User: The target is the flagellar FliJ protein from Sulfurimonas.

Target sequence: MQKSEQFLQKANGNLNSASMALELSYRSLKDVEPPKSGKMGEMLASRVLLDSQRELINHNKEWVSFASNQVEQAKKQLKADMLEHEKFQYLEFEEIKQEMKKRNSAEAKYLDEIALMTYNGKKR

Starting minibinder: SKEEAIKELKEMAAKIEEAEDDDEELAKKSLDVLERVLRMMEEEGLDMDEEIQKAAQILFAADVKMIQ

The two are predicted to dock like this:
């Protein structure tokens, strides 16, 4: 139980980090200037810079996807752990119920024996 | 042949600028042609032509849109 909760917490933190990185990479893309008049070097540099931004954004998209899957796996594990815990609690309750039945039956038998001894003792 | 590539680029850029549709395939083809034209011009030491510059700006915008 505690490990699955910690795993989910870590997975959510990683997803948040990936989402922030993706948002920042989109913001960085908006800062890329379109090519302007003049020189061939400026046009080529613009292409290289845009390619670099594309690669960064694609990387961050893959990171978000991976982190998102980790969160879903952590949720599934936590749900499984909670269901197993509920099953254990139910089985423990049934054991308590059976023990109470045994005690009630033993008490009734004891009271019958006391009543029988009292009756027999009056004969003497 | 380089003059044909330059003409093709200008025609493709005009189609992209006029189209209201997001034609991703045309944009990808046009970016490939642009890359080839820019490389040819660099190898031959040619200066930028205003129409090629305009085409590059149109295709830059299309490229950014595809990345997003």
């Amino acid at each position: 139980m505690q490990k699955s909760e910690q795993f989910l917490q870590k997975a959510n933190g990683n997803l948040n980090s990936a989402s922030m990185a993706l948002e920042l990479s989109y913001r960085s893309l908006k800062d890329v200037e379109p090519p302007k008049s003049g020189k061939m070097g400026e046009m080529l540099a613009s292409r290289v810079l845009l390619d670099s931004q594309r690669e960064l954004i694609n990387h961050n998209k893959e990171w978000v996807s991976f982190a998102s899957n980790q969160v879903e796996q952590a949720k599934k594990q936590l749900k499984a752990d909670m269901l197993e815990h509920e099953k254990f609690q139910y089985l423990e309750f049934e054991e308590i119920k059976q023990e109470m039945k045994k005690r009630n039956s033993a008490e009734a038998k004891y009271l019958d024996e006391i009543a029988l001894m009292t009756y027999n003792g009056k004969k003497r | 042949s380089k003059e044909e590539a330059i003409k093709e680029l200008k025609e493709m850029a005009a189609k992209i600028e006029e189209a209201e549709d997001d034609d991703e395939e045309l944009a990808k083809k046009s970016l490939d042609v642009l890359e080839r034209v820019l490389r040819m011009m660099e190898e031959e030491g040619l200066d930028m032509d205003e129409e090629i510059q305009k085409a590059a700006q149109i295709l830059f915008a299309a490229d950014v849109k595809m990345i997003q």

All structures and binding outcomes here are computed rather than measured.

Binder Leu31 grazes target Arg47. Is it true that mutating leucine 31 to glutamate would leave binding unaffected?

Model: No, predicted binding drops. Glu31 forms a salt bridge with target Arg54, but binder Val64 and Gln68 lose packing, which may outweigh it.

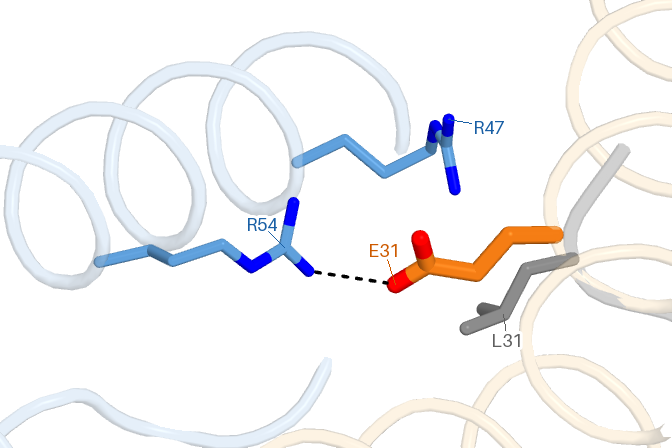
Leucine 31 (gray) to glutamate (orange), with target Arg47 and Arg54 (blue). Throughout, dashed lines are the polar contacts of just the one model drawn; the text goes by what most predictions agree on, which may be fewer bonds.

User: Binder Phe60 rests against target Val32, Glu33, Pro34, Pro35 and Leu50. In which direction does phenylalanine 60 to leucine push binding?

Model: Sharply downward in the prediction. No reliable complex emerges, perhaps because leucine cannot cover the patch as the ring does.

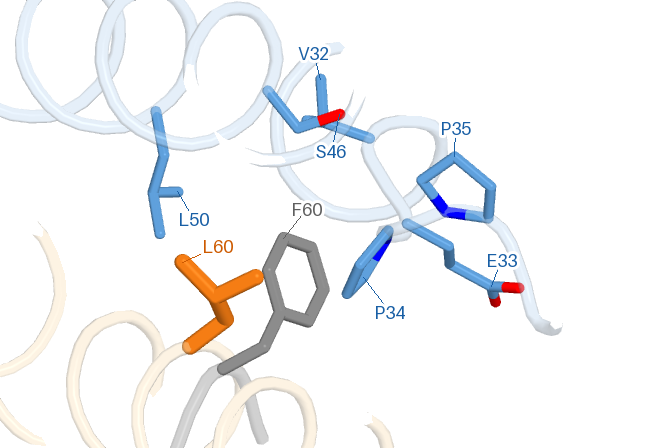
Phenylalanine 60 to leucine, with target Val32 through Pro35 and Leu50.

User: Besides Phe60 on that patch, binder Glu35 pairs with target Arg47, and Met48 touches target Met40 and Met43. Does binding get worse or better with glutamate 35 to asparagine, methionine 48 to glutamine and phenylalanine 60 to lysine?

Model: Far worse, the prediction suggests. The binder has no dependable placement, and no single mutation can be blamed.

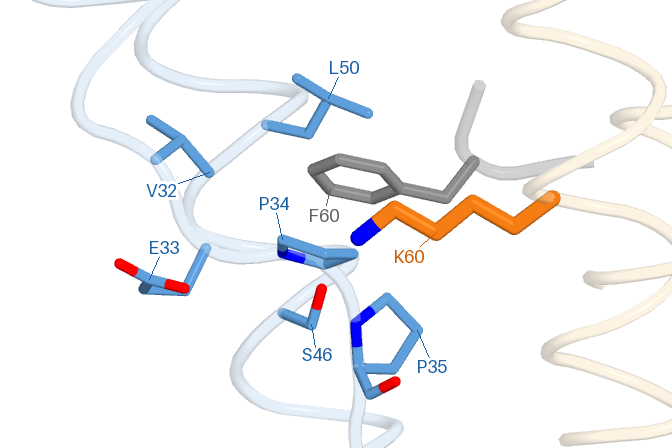
Phenylalanine 60 to lysine, overlaid on the earlier pose, with target Pro34 and Leu50.

User: Is binding diminished by phenylalanine 60 to valine, at that same patch?

Model: Yes, predicted binding is greatly diminished. The docking is uncertain, again suggesting that greasiness alone cannot replace the ring.

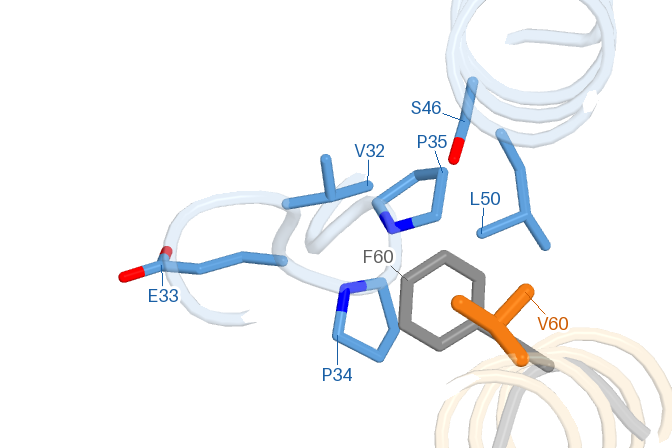
Phenylalanine 60 to valine, with target Val32 through Pro35 and Leu50.

User: Binder Val64 touches target Leu29 and Leu50. Would valine 64 to asparagine leave binding unaffected?

Model: No, computed binding falls steeply, leaving no convincing complex. A short polar amide probably suits those leucines poorly.

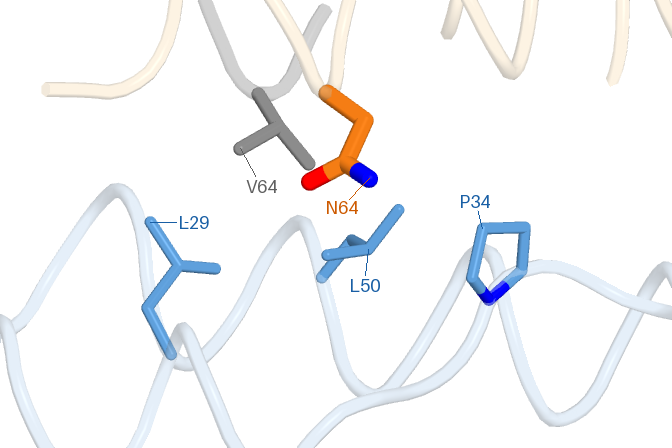
Valine 64 to asparagine, with target Leu29, Pro34 and Leu50.

User: Back at the light contact with target Arg47, which way does leucine 31 to histidine push binding?

Model: Downward, as modelled. His31 hydrogen-bonds to target Arg54 and other contacts appear, but binder Leu38 and Ile67 lose some hydrophobic packing, possibly the greater cost.

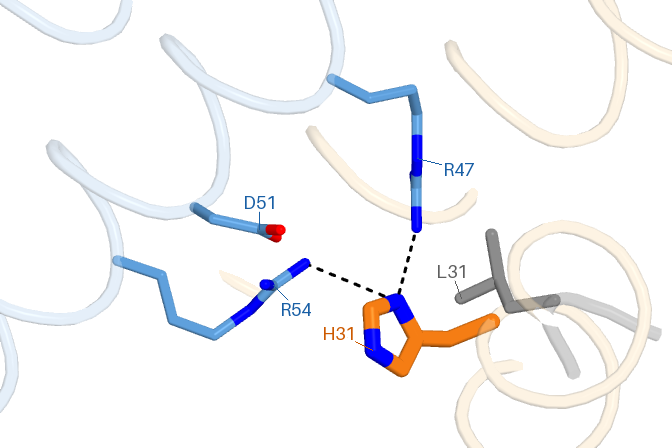
Leucine 31 to histidine, with target Arg47, Asp51 and Arg54.

User: Binder Glu42 touches target Met40 and Leu44, Phe60 covers its patch, and Gln68 meets target Leu29. Is binding worse or better with glutamate 42 to leucine, phenylalanine 60 to lysine and glutamine 68 to phenylalanine?

Model: Much worse, by prediction, with no trustworthy arrangement. Losing the ring at 60 is a plausible cause, though not isolated here.

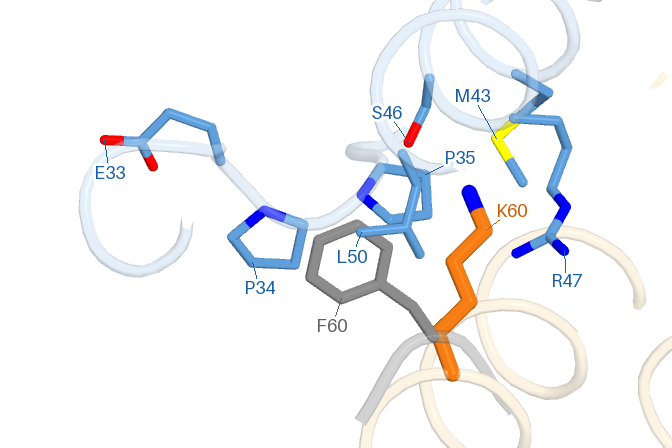
Phenylalanine 60 to lysine, overlaid on the earlier pose, with target Pro34, Arg47 and Leu50.

User: Binder Glu35 bridges to target Arg47 but lies near the target's like-charged Asp51. Is binding diminished by glutamate 35 to histidine?

Model: Yes, severely, in the prediction. The binder finds no clear placement, suggesting that the salt bridge matters more than the repulsion.

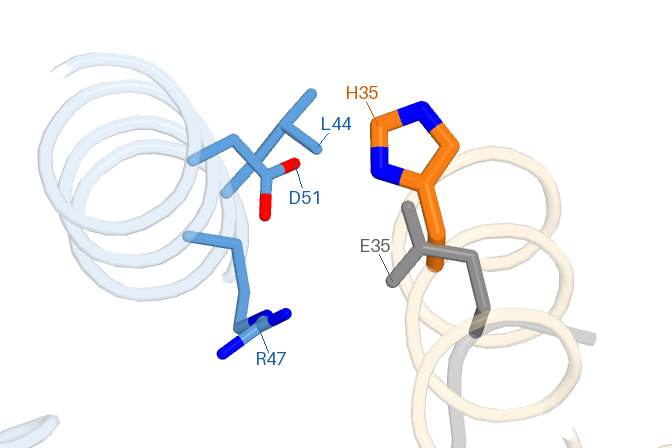
Glutamate 35 to histidine, with target Leu44, Arg47 and Asp51.

User: Leu38, in the binder's second helix, touches target Met40 and Leu44. Is it true that leucine 38 to methionine leaves binding unaffected?

Model: No, predicted binding rises, and this variant replaces the starting design as the running best. Met38 keeps both partners, while binder Asp22 gains a salt bridge to target Arg54, and binder Ala27 and Leu31 engage target Arg47. Methionine's flexibility may let the helix settle better, despite some lost packing elsewhere.

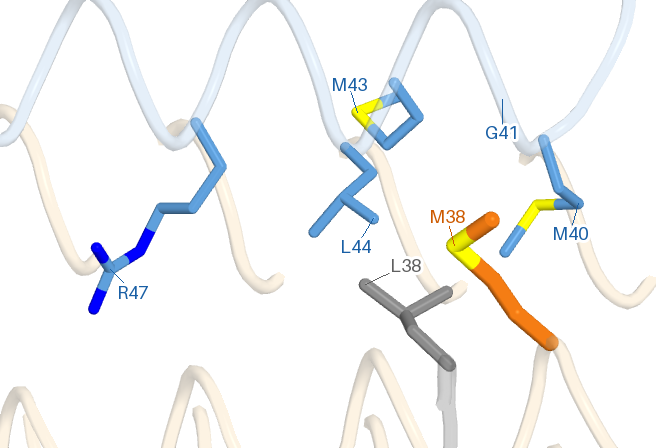
Leucine 38 to methionine, with target Met40, Met43 and Leu44.

User: In which direction does valine 64 to lysine, beside target Leu29 and Leu50, push binding?

Model: Upward, as computed, so Lys64 joins the running best. It keeps both leucine contacts, touches target Lys30 and hydrogen-bonds to the backbone of target Lys30 and Val32. Its long carbon stem apparently preserves packing while the amine reaches backbone oxygens.

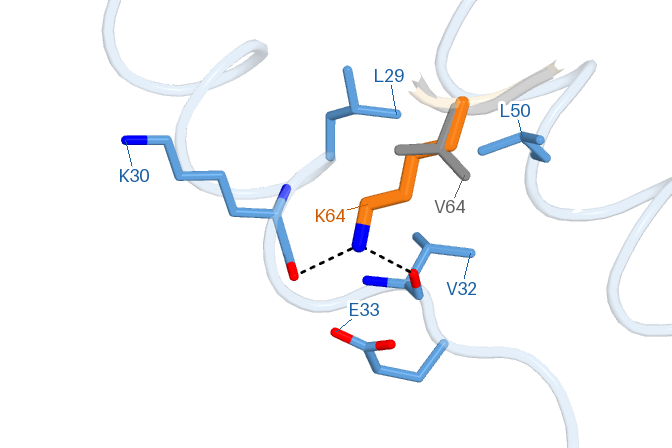
Valine 64 to lysine, with target Leu29, Lys30, Val32 and Leu50.

User: Binder Leu34 touches target Met43, Leu44 and Arg47, Ala56 touches target Met43, and Gln68 target Leu29. Does binding get worse or better with leucine 34 to valine, alanine 56 to leucine and glutamine 68 to arginine?

Model: Most likely neither, by prediction, so none is kept. Val34 only brushes target Leu44, Leu56 adds target Met40, and Arg68 makes backbone hydrogen bonds with target Tyr26 and Lys61. Gains and losses may cancel.

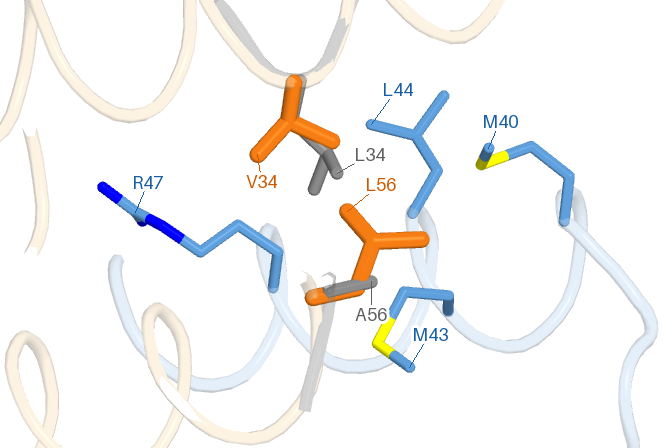
Leucine 34 to valine and alanine 56 to leucine, with target Met40, Met43 and Leu44.

User: Binder Ile52 hardly reaches target Met40. Is binding diminished by isoleucine 52 to tryptophan?

Model: No, predicted binding is about the same, and the running best stands. Trp52 lies against target Gly38 and Met43, but binder Met48 and Phe60 lose some packing, perhaps offsetting that.

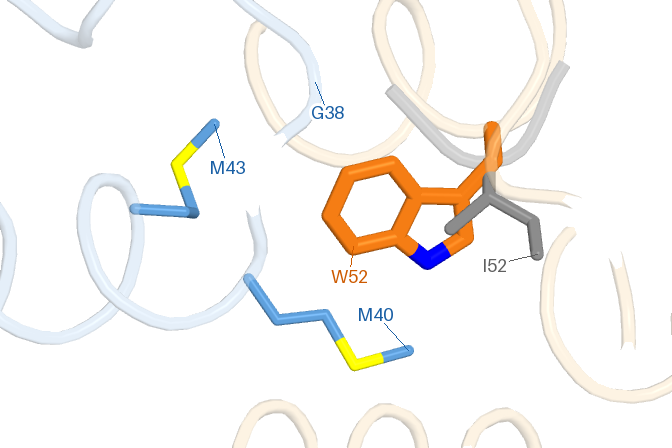
Isoleucine 52 to tryptophan, with target Gly38, Met40 and Met43.

User: Binder Met41 leans on target Met40. Would methionine 41 to isoleucine leave binding unaffected?

Model: Yes, essentially unaffected in the model, so Met41 stays. Isoleucine makes the same contact, suggesting that either hydrophobic shape serves.

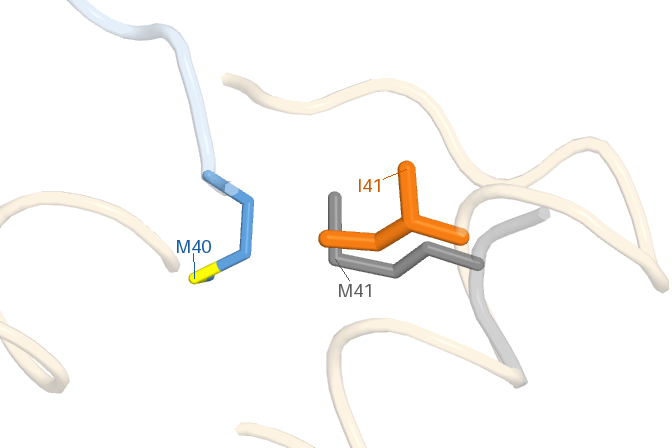
Methionine 41 to isoleucine, with target Met40.

User: Binder Lys64 holds target Leu29, Leu50 and the nearby backbone. Which way does lysine 64 to asparagine push binding?

Model: Far downward in the prediction, with no credible complex. Asparagine probably lacks both valine's hydrophobic surface and lysine's reach.

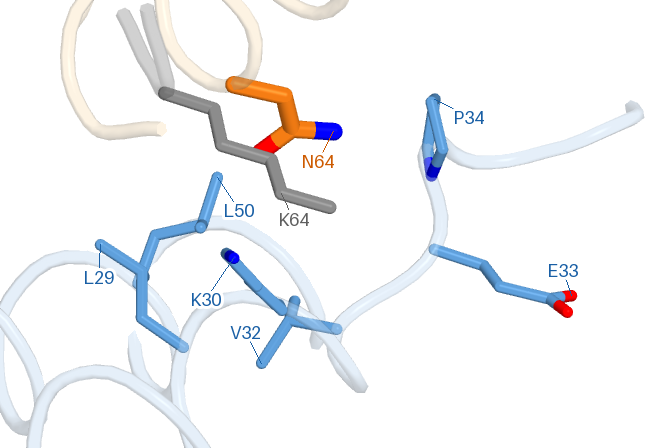
Lysine 64 to asparagine, with target Leu29, Lys30, Val32 and Leu50.

User: Binder Glu42 now lacks a steady partner. Gln53 bonds to the backbone of target Lys36, and Gln57 to that of target Pro35 while touching Pro34. Is binding worse or better with glutamate 42 to glutamine, glutamine 53 to leucine and glutamine 57 to arginine?

Model: Better, the prediction suggests, and all three enter the running best. Gln42 touches target Met40, Leu53 covers target Pro35 and Ser37, and Arg57 lies along both prolines, keeping the backbone bond. Fuller packing on this target loop may help, but no mutation can be credited alone.

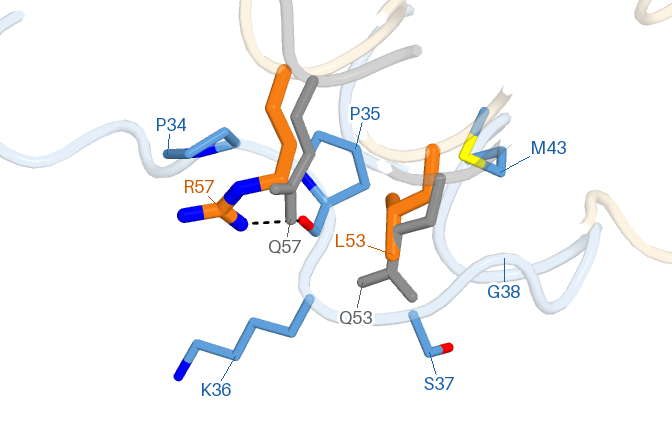
Glutamine 53 to leucine and glutamine 57 to arginine, with target Pro34, Pro35 and Ser37.

User: Binder Met48 touches target Gly38, Met40 and Met43; Phe60 covers target Val32 through Pro34, Ser46 and Leu50; Asp63 bridges target Arg47 and Arg54. Is binding diminished by methionine 48 to phenylalanine, phenylalanine 60 to leucine and aspartate 63 to glutamate?

Model: Yes, modelled binding is diminished. Phe48 keeps the same partners, but Leu60 shifts to target Pro35 and Arg47, and Glu63 loses the Arg47 bridge. Either change could contribute.

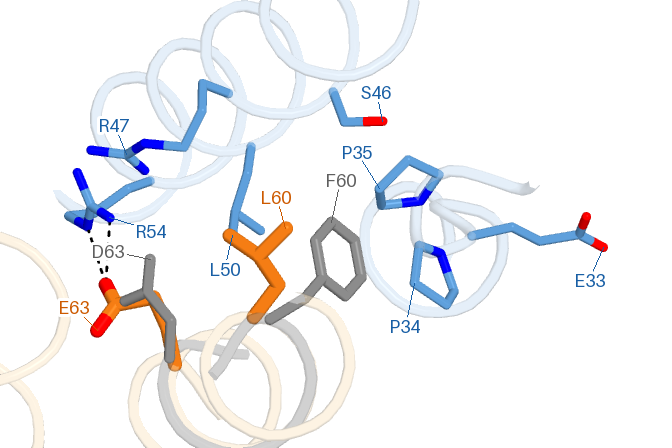
Phenylalanine 60 to leucine and aspartate 63 to glutamate, with target Pro35, Arg47 and Arg54.

User: Binder Asp47 touches target Lys39 and bonds to the Met40 backbone; Ile67 meets target Leu29, Leu50, Arg54 and Ile57; Gln68 touches Leu29 too. Would aspartate 47 to valine, isoleucine 67 to valine and glutamine 68 to glutamate leave binding unaffected?

Model: No, predicted binding drops sharply. Val47 touches only target Gly38, Val67 loses Leu50 and Ile57, and Glu68 keeps Leu29. The missing hydrogen bond and thinner packing may both matter.

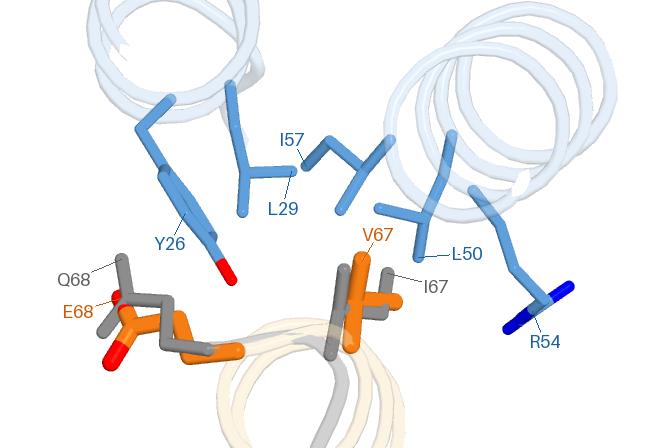
Isoleucine 67 to valine and glutamine 68 to glutamate, with target Leu29, Leu50 and Ile57.

User: With binder Phe60 still between the target's loop, Ser46 and Leu50, in which direction does phenylalanine 60 to tyrosine push binding?

Model: Predicted binding stays put, so Phe60 remains. Tyrosine preserves the ring's packing and hydrogen-bonds to target Ser46, while binder Lys64 loses target Lys30, possibly an even trade.

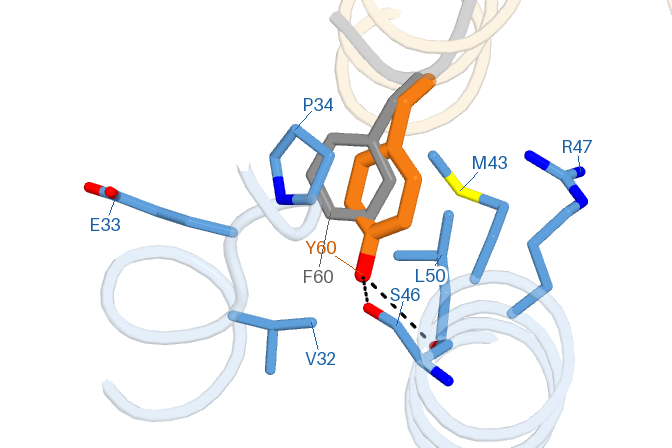
Phenylalanine 60 to tyrosine, with target Pro34, Ser46 and Leu50.

User: Which design is best overall, and what does this target want?

Model: The best carries Met38, Gln42, Leu53, Arg57 and Lys64, and is predicted to bind far better than the start.

Its sequence: SKEEAIKELKEMAAKIEEAEDDDEELAKKSLDVLERVMRMMQEEGLDMDEEILKAARILFAADKKMIQ

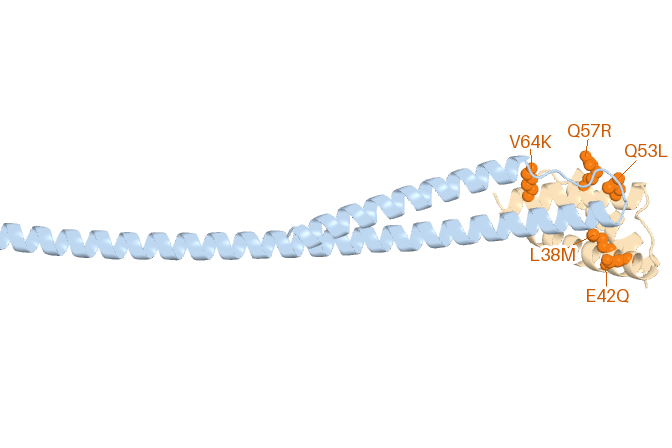
The final complex, with the target pale blue, the binder pale orange and mutated side chains as orange spheres.

The predictions favor an interface carried by the binder's third helix: an aromatic ring at 60, lysine at 64 for packing and backbone bonds, aspartate at 63 facing target Arg47 and Arg54, and isoleucine at 67 against target Leu29 and Leu50. Leu53 and Arg57 cover the target's prolines, though the evidence for 53, 57, 63 and 67 comes from combined mutations. In the second helix, the predictions favor methionine at 38 and glutamate at 35, while binder loop residues Asp47 and Met48 hold the target around Met40.

They disfavor leucine, valine or lysine at 60, asparagine at 64, histidine at 35, and glutamate or histidine at 31, where new polar bonds come with lost packing.